# Computed sequence changes in a nanobody against a Clostridium Lar family restriction alleviation protein

The target was the Lar family restriction alleviation protein from Clostridium; the sequence used may be one domain of it. The binder was a nanobody that covered a mixed surface on it, formed by loop residues and one face of a helix. Structures and binding changes alike were computed with a predictive model, and nothing was measured in the laboratory.

Target sequence: MWKMIKDCPFCNGSMELKTTYDTEWVECTKCKIKSHTELGDCYDEGFMCGEYIIPMWNKEVDYIKELKKSRI

Starting binder, the first parent sequence: QVQLQESGGGLVQAGGSLRLSCAASGSTSSIFLMGWYRQAPGKEREFVAGILSLGFSKYADSVKGRFTISRDNAKNTVYLQMNSLKPEDTAVYYCAVAANVYDGDDIFSVDKMDYWGQGTQVTVSS

Predicted complex (target, then binder):
């Protein structure tokens, strides 16, 4: 399963999905800024890697881009 | 016109813990990000940990896994939980904020901070 993770809104670096046994977050491969950590478990039936954090990150990227426009 | 007041510093044994607080007052609605920085005697001020208004965070490699930055939006206060402290963590710790949104690889760099606190001493004995 592939999910689109929007690029870092600050440095345009690619984002990487990070997981532990029961948590997930995304982290920029270039500037190392990270999202908050969500509950997640890629190995549970019916649960997909990044199911919660990726949509939340993508919404927050859109918000940051709008915030930058309002500062002009 | 943001004022920052740090607290929570002190003397602690290696392996111990401290929790620093930074209370912001004044024109706080314009704050974009807050960070913790430290300066040991004879060294340049360095980034420790930072947090955006949305809860996104970044840590210096030397503290990753040991320090946790968090915030209490109701109190306009940011915290730095410092665990597994080492003598190398001895420094004056400063809180700082940026009001402007910057692009680039290092949005927490020292030269981008607009307001600074007075600092609080953390001393870790061996």
């Amino acid at each position: 399963m592939w999910k689109m993770i929007k690029d870092c809104p600050f440095c345009n670096g690619s984002m990487e999905l990070k997981t532990t046994y029961d948590t997930e977050w995304v982290e920029c491969t270039k500037c190392k800024i990270k999202s908050h950590t969500e509950l997640g478990d890629c190995y549970d039936e019916g649960f997909m890697c990044g199911e919660y954090i990726i949509p939340m990150w993508n919404k927050e990227v859109d918000y940051i881009k709008e915030l930058k426009k309002s500062r002009i | 016109q943001v004022q920052l007041q740090e607290s929570g510093g002190g003397l602690v044994q290696a392996g111990g813990s401290l929790r620093l607080s930074c209370a912001a007052s004044g024109s706080t609605s314009s704050i974009f990000l807050m960070g913790w920085y430290r300066q040991a005697p004879g060294k340049e001020r360095e980034f420790v940990a930072g947090i955006l208004s949305l809860g996104f965070s970044k840590y210096a490699d030397s503290v990753k896994g040991r320090f946790t930055i968090s915030r209490d939006n109701a109190k306009n206060t940011v915290y730095l939980q410092m665990n597994s402290l080492k003598p190398e963590d001895t420094a004056v710790y400063y809180c700082a904020v940026a009001a402007n949104v910057y692009d680039g690889d290092d949005i927490f760099s020292v030269d981008k901070m607009d307001y600074w606190g007075q600092g609080t001493q953390v001393t870790v004995s061996s």

Residues were numbered sequentially along each chain.

The target surface combined nonpolar and charged groups. Its loops offered Phe10 and Ile33, with Lys30 and Lys34 nearby. Its helix offered Trp57, Tyr63, Ile64 and Leu67, interspersed with Glu60 and Lys68, and Arg71 lay beyond. In the starting model, binder Phe32 (CDR1) lay against target Phe10 and Leu67. In CDR2, binder Leu52, Leu54 and Phe56 supplied nonpolar contacts. In CDR3, binder Val101 and Ile107 did the same, while binder Asp103 formed a salt bridge with target Lys68.

## 1. p.Phe56Tyr/p.Ser57Gly/p.Lys58Arg

Against the parent sequence, p.Phe56Tyr/p.Ser57Gly/p.Lys58Arg was predicted to lose on binding, and the parent was kept. All three changes were in CDR2. Binder Phe56 had lain against target Ile33, Ser35, Trp57 and Glu60. Binder Ser57 had shared a backbone-to-backbone hydrogen bond with target Lys34, and the side chain of binder Lys58 had bonded to the backbone of target Cys31. The mutant's modelled position was too uncertain for its new contacts to be read. Glycine's greater backbone freedom may have unsettled the pairing at position 57, but the three effects could not be separated.

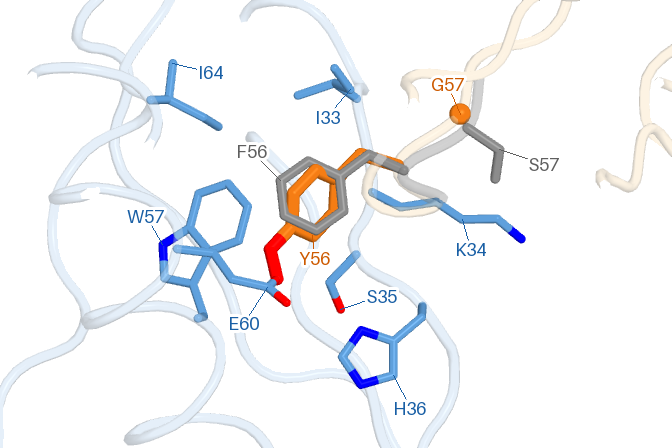
Close-up of p.Phe56Tyr and p.Ser57Gly beside target Ile33, Lys34, Ser35, Trp57 and Glu60, with the old side chains gray, the new ones orange and the target residues blue. The close-ups each come from a single predicted structure, whose polar contacts are dashed; some don't hold up in repeat predictions, and the text doesn't count them.

## 2. p.Ser30Tyr/p.Tyr102Trp/p.Gly104Val

The p.Ser30Tyr/p.Tyr102Trp/p.Gly104Val form of the binder was predicted to grip the target less tightly than the parent sequence, which was retained. Binder Ser30 (CDR1) and Tyr102 (CDR3) had made only marginal contacts, with target Arg71 and Phe10 respectively. Binder Gly104 (CDR3) had contributed more, through a backbone-to-backbone hydrogen bond with target Phe10. No reliable arrangement was obtained for the replacements. All three side chains were larger than the originals, and accommodating that bulk together may have been difficult; which change mattered most was unresolved.

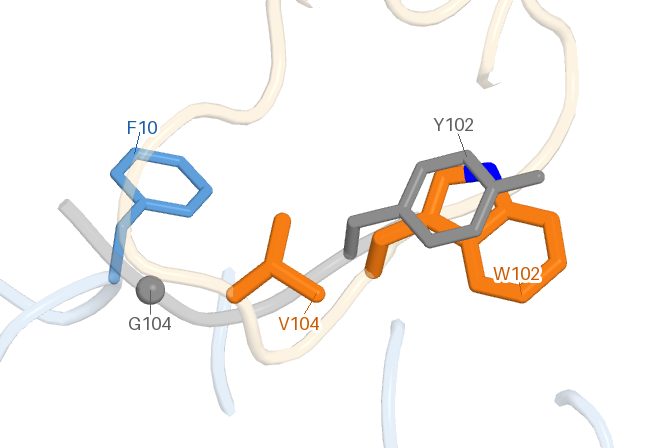
Close-up of p.Gly104Val and p.Tyr102Trp beside target Phe10.

## 3. p.Ser57Lys/p.Tyr102Phe/p.Asp105Gly

With p.Ser57Lys/p.Tyr102Phe/p.Asp105Gly engineered into the binder, the target was expected to find it a looser partner than the parent sequence, which remained in place. Binder Ser57 had paired through its backbone with target Lys34. Binder Tyr102 had grazed target Phe10, and binder Asp105 (CDR3) had rested against target Lys30. The model did not settle on a dependable position for the mutant. Lysine at position 57 would have brought positive charge towards target Lys34, so repulsion was a plausible contributor, though not an isolated one.

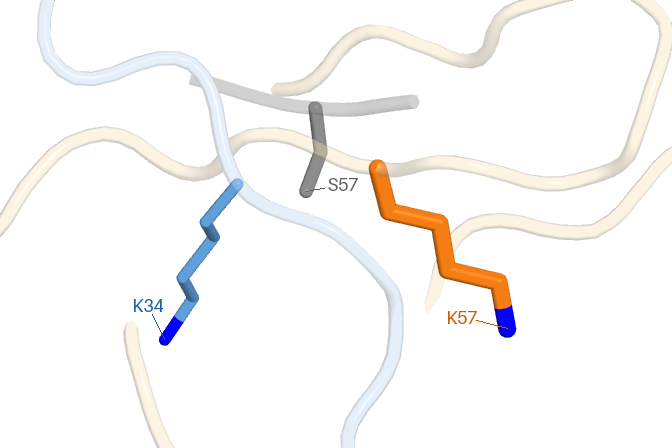
Close-up of p.Ser57Lys beside target Lys34.

## 4. p.Val101Trp/p.Gly104Tyr/p.Asp105Val

With p.Val101Trp/p.Gly104Tyr/p.Asp105Val made, the binder was predicted to bind the target worse than the parent sequence, which was not replaced. These neighbouring CDR3 residues had each met the target: Val101 against target Lys68 and Arg71, Gly104 through its backbone bond with target Phe10, and Asp105 against target Lys30. Contacts of the new side chains could not be assigned with confidence. Valine at position 105 removed a negative charge facing a lysine, which may have contributed, but the two large aromatic replacements arrived at the same time.

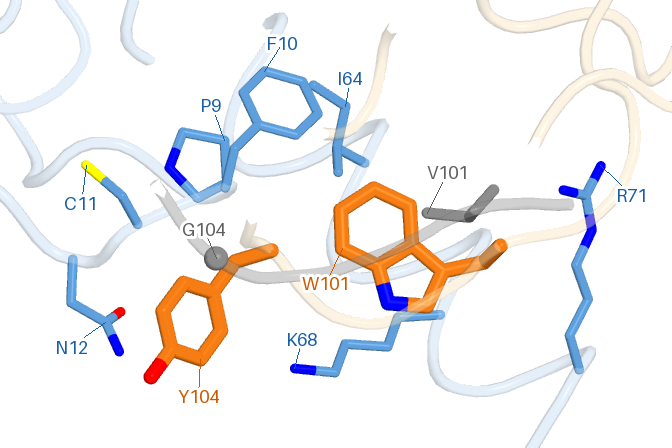
Close-up of p.Val101Trp and p.Gly104Tyr beside target Phe10, Lys68 and Arg71.

## 5. p.Phe56Tyr

The predicted binding change for p.Phe56Tyr was a decrease relative to the parent sequence, which was carried on unaltered. Here the CDR2 change was tested alone. Binder Phe56 had contacted target Ile33, Ser35, Trp57 and Glu60, a largely nonpolar setting. Tyrosine kept the aromatic ring but added a polar hydroxyl, which may have suited the contacts with Ile33 and Trp57 less well. The mutant's placement was uncertain, so this remained an inference.

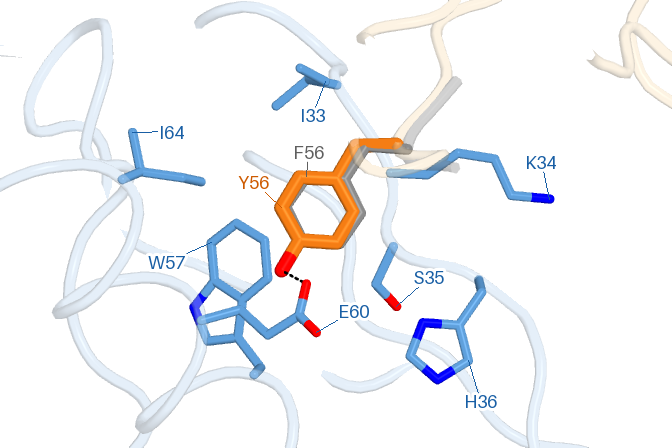
Close-up of p.Phe56Tyr beside target Ile33, Ser35, Trp57 and Glu60.

## 6. p.Phe56Met/p.Lys58Phe/p.Gly104Thr

The p.Phe56Met/p.Lys58Phe/p.Gly104Thr mutant was set against the parent sequence, and its predicted binding was found to be far superior. It became the new parent sequence.

Binder Met56 gave up the contacts that Phe56 had made with target Ile33 and Ser35. It kept those with target Trp57 and Glu60, reached target His36, Ile53 and Met56, and gained a backbone hydrogen bond to target Glu60. Binder Phe58 lost the bond that Lys58 had made to target Cys31 but lay against target Ile33, Lys34, Ser35 and Trp57. Binder Thr104 preserved the backbone pairing with target Phe10. Nearby, binder Ser53 gained a backbone hydrogen bond to target Glu60 and contact with target Tyr63, while the pairing of binder Ser57 with target Lys34 disappeared.

The broader nonpolar coverage from CDR2 may explain the large gain. The three changes came together, so none could be credited alone.

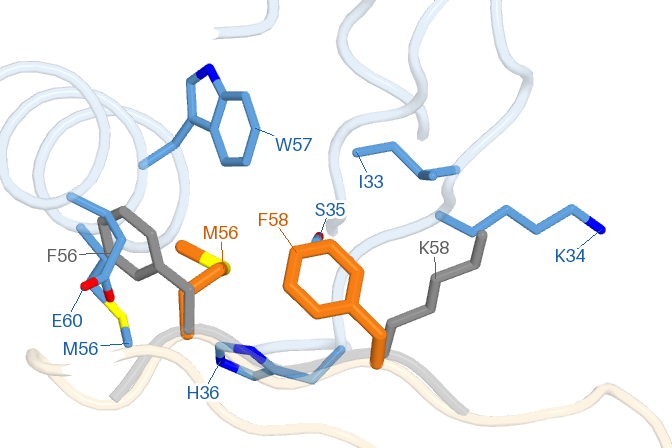
Close-up of p.Phe56Met and p.Lys58Phe beside target Ile33, Lys34, His36, Trp57 and Glu60, with the old binder laid onto the new pose.

## 7. p.Phe32Leu/p.Tyr102Phe/p.Phe108Val

Against the parent sequence, p.Phe32Leu/p.Tyr102Phe/p.Phe108Val was predicted to lose heavily on binding, so the parent was kept. Binder Leu32 still touched target Leu67 but no longer reached target Phe10. Binder Phe102 exchanged a slight contact with target Phe10 for one with target Lys68. Binder Phe108 (CDR3) had lain against target Ile33; valine there only grazed target Phe10. The whole binder also shifted, and the salt bridge between binder Asp103 and target Lys68 was lost. The smaller side chains at positions 32 and 108 probably covered less nonpolar surface, although their separate effects were unknown.

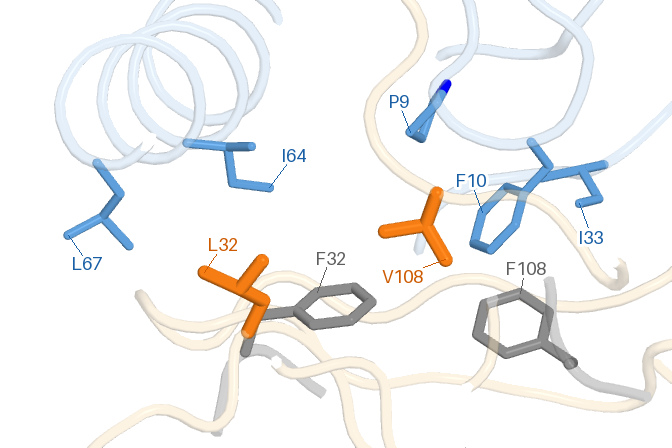
Close-up of p.Phe32Leu and p.Phe108Val beside target Phe10, Ile33 and Leu67.

## 8. p.Leu54Tyr

The p.Leu54Tyr form of the binder was predicted to grip the target more tightly than the parent sequence, and it became the new parent. In CDR2, both leucine and tyrosine contacted target Lys59, Glu60 and Tyr63, and both kept a backbone hydrogen bond to target Glu60. Around them, binder Phe32 gained target Ile64 and binder Met56 gained target Ser35, while binder Leu52 lost target Phe10 and binder Phe58 lost target Trp57. Since the direct partners were the same, the larger aromatic surface of tyrosine was a likely reason for the improvement.

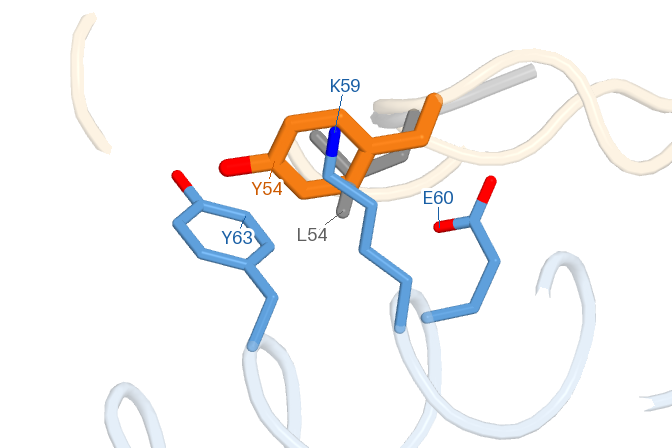
Close-up of p.Leu54Tyr beside target Lys59, Glu60 and Tyr63.

## 9. p.Leu52Asp/p.Tyr59Trp/p.Thr104Asn

With p.Leu52Asp/p.Tyr59Trp/p.Thr104Asn engineered into the binder, the target was expected to find it a much looser partner than the parent sequence, which was retained. Binder Leu52 (CDR2) had rested against target Glu60 and Ile64. Binder Tyr59 had made a minor contact with target His36, and binder Thr104 had paired through its backbone with target Phe10. The mutant's own contacts were not reliably resolved. Aspartate would have placed a negative charge near target Glu60 and removed a nonpolar partner for Ile64, a probable but not isolated cause.

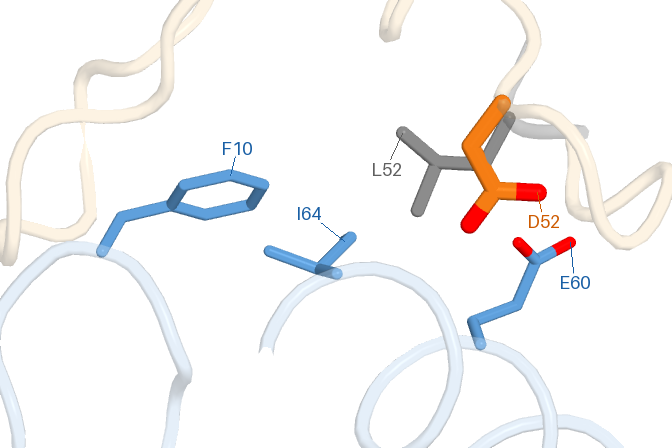
Close-up of p.Leu52Asp beside target Phe10, Glu60 and Ile64, with the mutant laid onto the earlier design's pose.

## 10. p.Asp105Phe

With p.Asp105Phe made, the binder was predicted to bind the target worse than the parent sequence, which stayed in use. Binder Asp105 had only grazed target Cys11, Lys30 and Cys31. Phenylalanine instead lay against target Phe10 and formed a backbone-to-backbone hydrogen bond with it. Binder Asp103 also gained a salt bridge with target Arg71. In return, binder Phe32 and Val101 lost contact with target Phe10, and Val101 also lost target Ile64. Removing a negative charge near target Lys30 may have been costly, but the contacts did not fully explain the result.

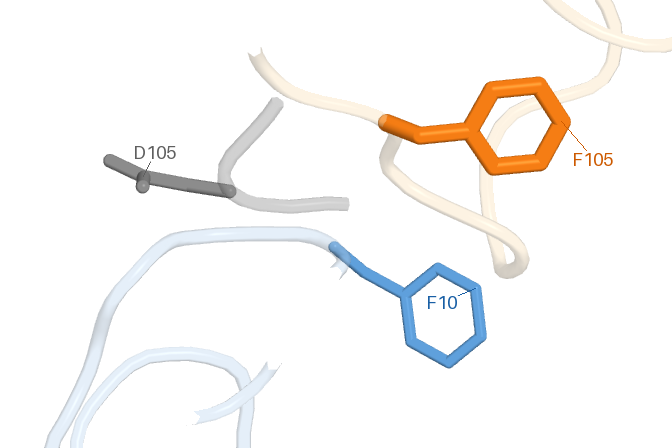
Close-up of p.Asp105Phe beside target Phe10, with the old binder laid onto the new pose.

## 11. p.Ser30Ala/p.Leu52Ile/p.Asp105Glu

The predicted binding change for p.Ser30Ala/p.Leu52Ile/p.Asp105Glu was a large decrease from the parent sequence, which was left as it was. The replacements were chemically mild: a small residue for a small one, one nonpolar side chain for another, and one acid for another. Binder Ser30 had made a faint contact with target Leu67, binder Leu52 had rested against target Glu60 and Ile64, and binder Asp105 had grazed target Cys11, Lys30 and Cys31. With no trustworthy pose for the mutant, the known contacts did not explain so large a loss.

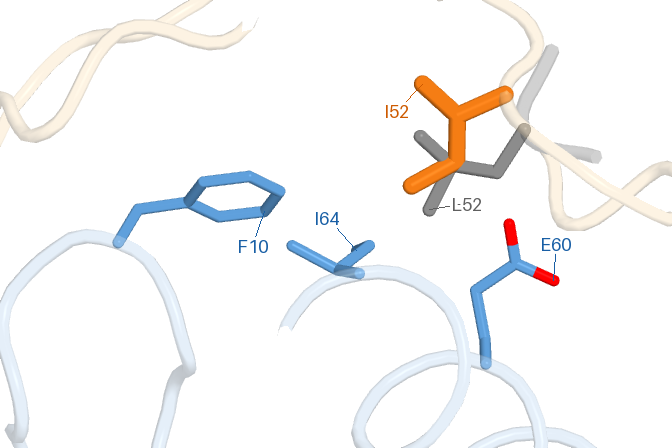
Close-up of p.Leu52Ile beside target Phe10, Glu60 and Ile64.

## 12. p.Asp103Arg

The p.Asp103Arg mutant was set against the parent sequence, and its predicted binding was found to be inferior; the parent was kept. Binder Asp103 (CDR3) had formed a salt bridge with target Lys68, whereas arginine settled on no lasting partner. Binder Tyr102 compensated in part, lying against target Lys68 and bonding through its side chain to that residue's backbone. Binder Phe32, however, lost target Ile64 and Leu67, and binder Leu52 lost target Ile64. Replacing an attractive charge with one that repels lysine was the likely reason.

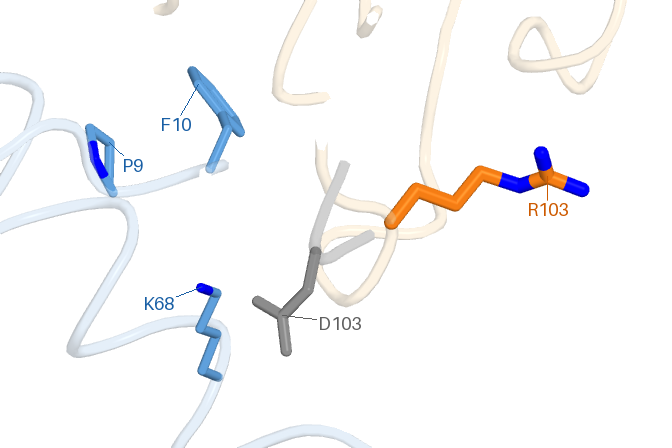
Close-up of p.Asp103Arg beside target Phe10 and Lys68.

## 13. p.Phe58Trp

Against the parent sequence, p.Phe58Trp was predicted to lose on binding by a wide margin, and the parent was carried on. Binder Phe58 (CDR2) had lain against target Ile33, Lys34 and Ser35. Tryptophan was also aromatic, but its contacts could not be modelled with confidence. Its greater size may have been more than this site could accommodate.

## 14. p.Ile107Lys

The p.Ile107Lys form of the binder was predicted to grip the target far less tightly than the parent sequence, which was not replaced. Binder Ile107 (CDR3) had made a nonpolar contact with the aromatic ring of target Phe10. Lysine substituted a charged side chain, which was probably a poor match for that contact. The mutant's position on the target was not reliably predicted.

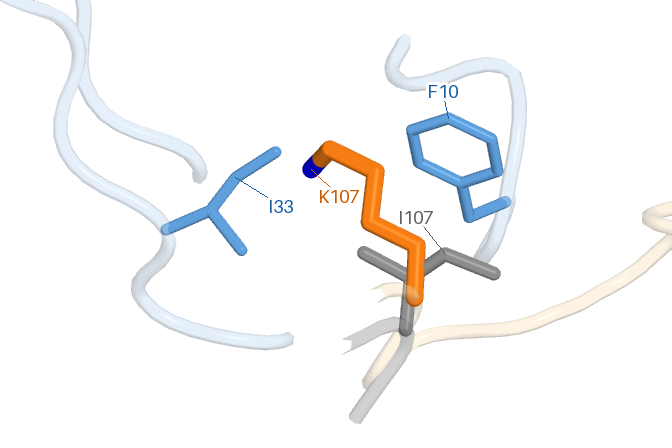
Close-up of p.Ile107Lys beside target Phe10 and Ile33, with the mutant laid onto the earlier design's pose.

## 15. p.Leu52Gly

With p.Leu52Gly engineered into the binder, the target was expected to find it a much looser partner than the parent sequence, which remained unchanged. This single CDR2 change removed the side chain that had rested against target Glu60 and Ile64. The loss of that nonpolar contact was the likely cause, although the mutant's pose was not dependable enough to show what took its place.

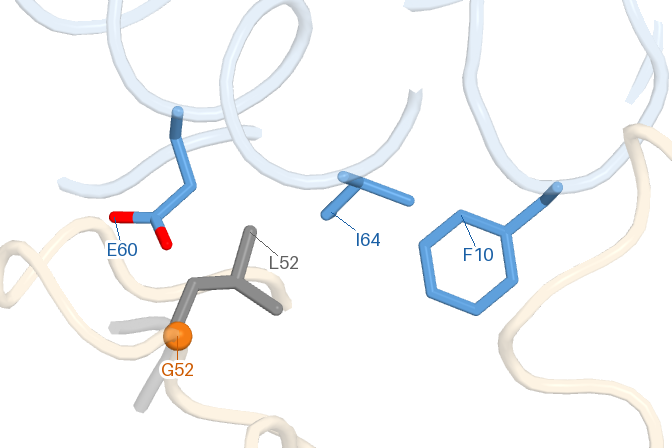
Close-up of p.Leu52Gly beside target Phe10, Glu60 and Ile64.

## 16. p.Gly55Ser/p.Ser57Asn/p.Asp105Asn

With p.Gly55Ser/p.Ser57Asn/p.Asp105Asn made, the binder was predicted to bind the target much worse than the parent sequence, which was retained. Binder Gly55 (CDR2) had made a backbone hydrogen bond to target Glu60, and binder Ser57 had bonded through its backbone to target His36. Binder Asp105 had stood close to target Lys30 with little direct contact. The new arrangement could not be determined. Larger side chains at positions 55 and 57 may have disturbed the backbone contacts there, but the loss of charge at position 105 was not separated from them.

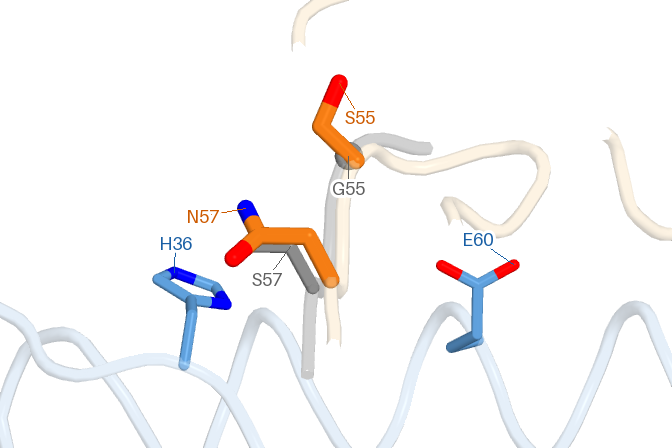
Close-up of p.Ser57Asn and p.Gly55Ser beside target His36 and Glu60.

## 17. p.Tyr54Leu/p.Ser57Glu/p.Phe58Lys

The predicted binding change for p.Tyr54Leu/p.Ser57Glu/p.Phe58Lys was a large decrease from the parent sequence, which was kept. Two of these CDR2 changes restored starting residues, leucine at position 54 and lysine at position 58. Binder Tyr54 had contacted target Lys59, Glu60 and Tyr63, binder Ser57 had bonded through its backbone to target His36, and binder Phe58 had covered target Ile33, Lys34 and Ser35. No firm pose emerged for the mutant. Lysine at position 58 would have replaced a nonpolar ring with a charge close to target Lys34, a plausible part of the loss, but the shares remained unknown.

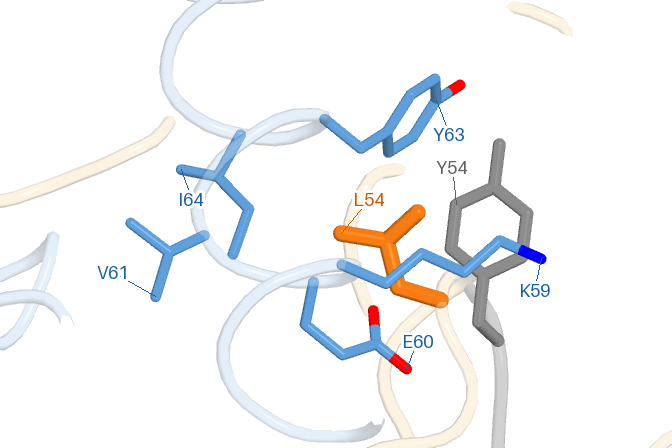
Close-up of p.Tyr54Leu beside target Lys59, Glu60, Tyr63 and Ile64, with the mutant laid onto the earlier design's pose.

## 18. p.Tyr54Gly

The p.Tyr54Gly mutant was set against the parent sequence, and its predicted binding was found to be far inferior, so the parent stood. Glycine preserved the backbone hydrogen bond to target Glu60 but lost the side-chain contacts with target Lys59, Glu60 and Tyr63. Binder Leu52 gained target Phe10 and binder Ile107 gained target Ile33, while binder Val101 lost target Phe10 and Ile64. The missing aromatic side chain was the likely cause, since the backbone bond alone did not preserve predicted binding.

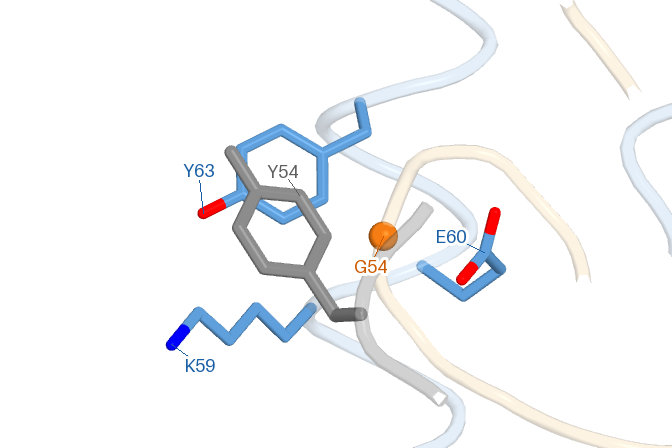
Close-up of p.Tyr54Gly beside target Lys59, Glu60 and Tyr63.

## 19. p.Tyr54Phe/p.Tyr102Arg/p.Lys112Tyr

Against the parent sequence, p.Tyr54Phe/p.Tyr102Arg/p.Lys112Tyr was predicted to win on binding, and it became the new parent. Binder Phe54 kept every direct contact of Tyr54: target Lys59, Glu60 and Tyr63, and the backbone hydrogen bond to Glu60. Binder Arg102 only grazed target Phe10 and Arg71, and binder Tyr112 (CDR3), where lysine had found no lasting partner, grazed target Phe10. Binder Val101 gained target Arg71 but lost target Phe10 and Ile64. Retaining an aromatic ring at position 54 was consistent with the result, but the contacts did not clearly explain the gain or show which change produced it.

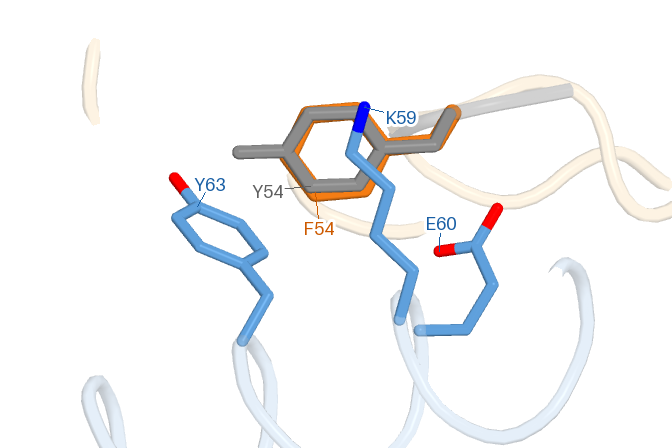
Close-up of p.Tyr54Phe beside target Lys59, Glu60 and Tyr63.

## The final design

The last mutant was the best design overall, with predicted binding far better than that of the starting binder. It carried p.Leu54Phe, p.Phe56Met, p.Lys58Phe, p.Tyr102Arg, p.Gly104Thr and p.Lys112Tyr relative to the start.

Final binder sequence: QVQLQESGGGLVQAGGSLRLSCAASGSTSSIFLMGWYRQAPGKEREFVAGILSFGMSFYADSVKGRFTISRDNAKNTVYLQMNSLKPEDTAVYYCAVAANVRDTDDIFSVDYMDYWGQGTQVTVSS

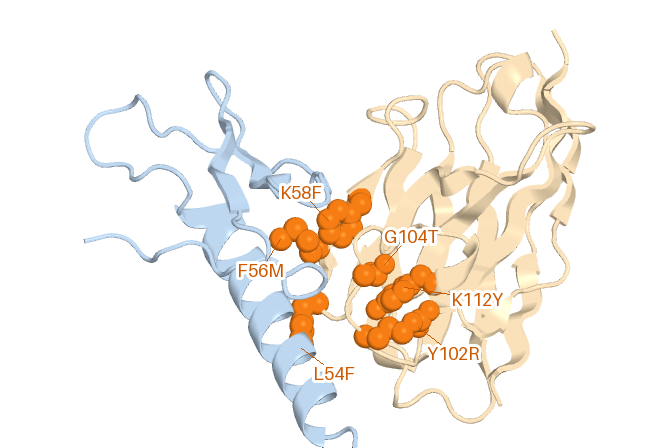
The whole final complex, with the target pale blue, the binder pale orange and the side chains that differ from the start shown as orange spheres.

## What this target wants from a binder

The predictions favored a CDR2 that covered the target's helix and the loop around Ile33 with nonpolar side chains. Position 54 suited an aromatic residue over target Lys59, Glu60 and Tyr63: tyrosine was preferred to leucine, glycine was strongly disfavored, and phenylalanine was accepted within a favorable group. Position 52 needed its leucine, as glycine alone was costly and both aspartate and isoleucine appeared in unfavorable groups. At position 56, tyrosine was worse than phenylalanine, while methionine belonged to the most favorable group. Phenylalanine at position 58 came from that same group, and enlarging it to tryptophan was strongly disfavored.

In CDR1 and CDR3, the predictions favored keeping Phe32, Ile107 and Phe108 against the nonpolar patch around target Phe10, Ile33 and Leu67. The evidence was firmest for Ile107, where lysine was tested alone; positions 32 and 108 were changed only together. Acidic residues suited the side near the target's lysines. Asp103 faced Lys68, and arginine there was unfavorable. Asp105 sat near Lys30, and none of its replacements appeared in a favorable mutant, though only phenylalanine was tested alone.

Backbone hydrogen bonds from positions 53 to 57 and from position 104 completed the interface. Every change at Ser57 fell in an unfavorable group, so leaving it alone was the cautious choice. Threonine at position 104, arginine at 102 and tyrosine at 112 were carried by favorable groups, and their individual value remained unproven.

The predictions therefore advised against placing positive charge opposite Lys68, putting charge into the nonpolar contacts, or trimming the large CDR2 side chains to glycine. They also gave a caution: even mild substitutions sometimes coincided with large predicted losses that the contacts did not explain.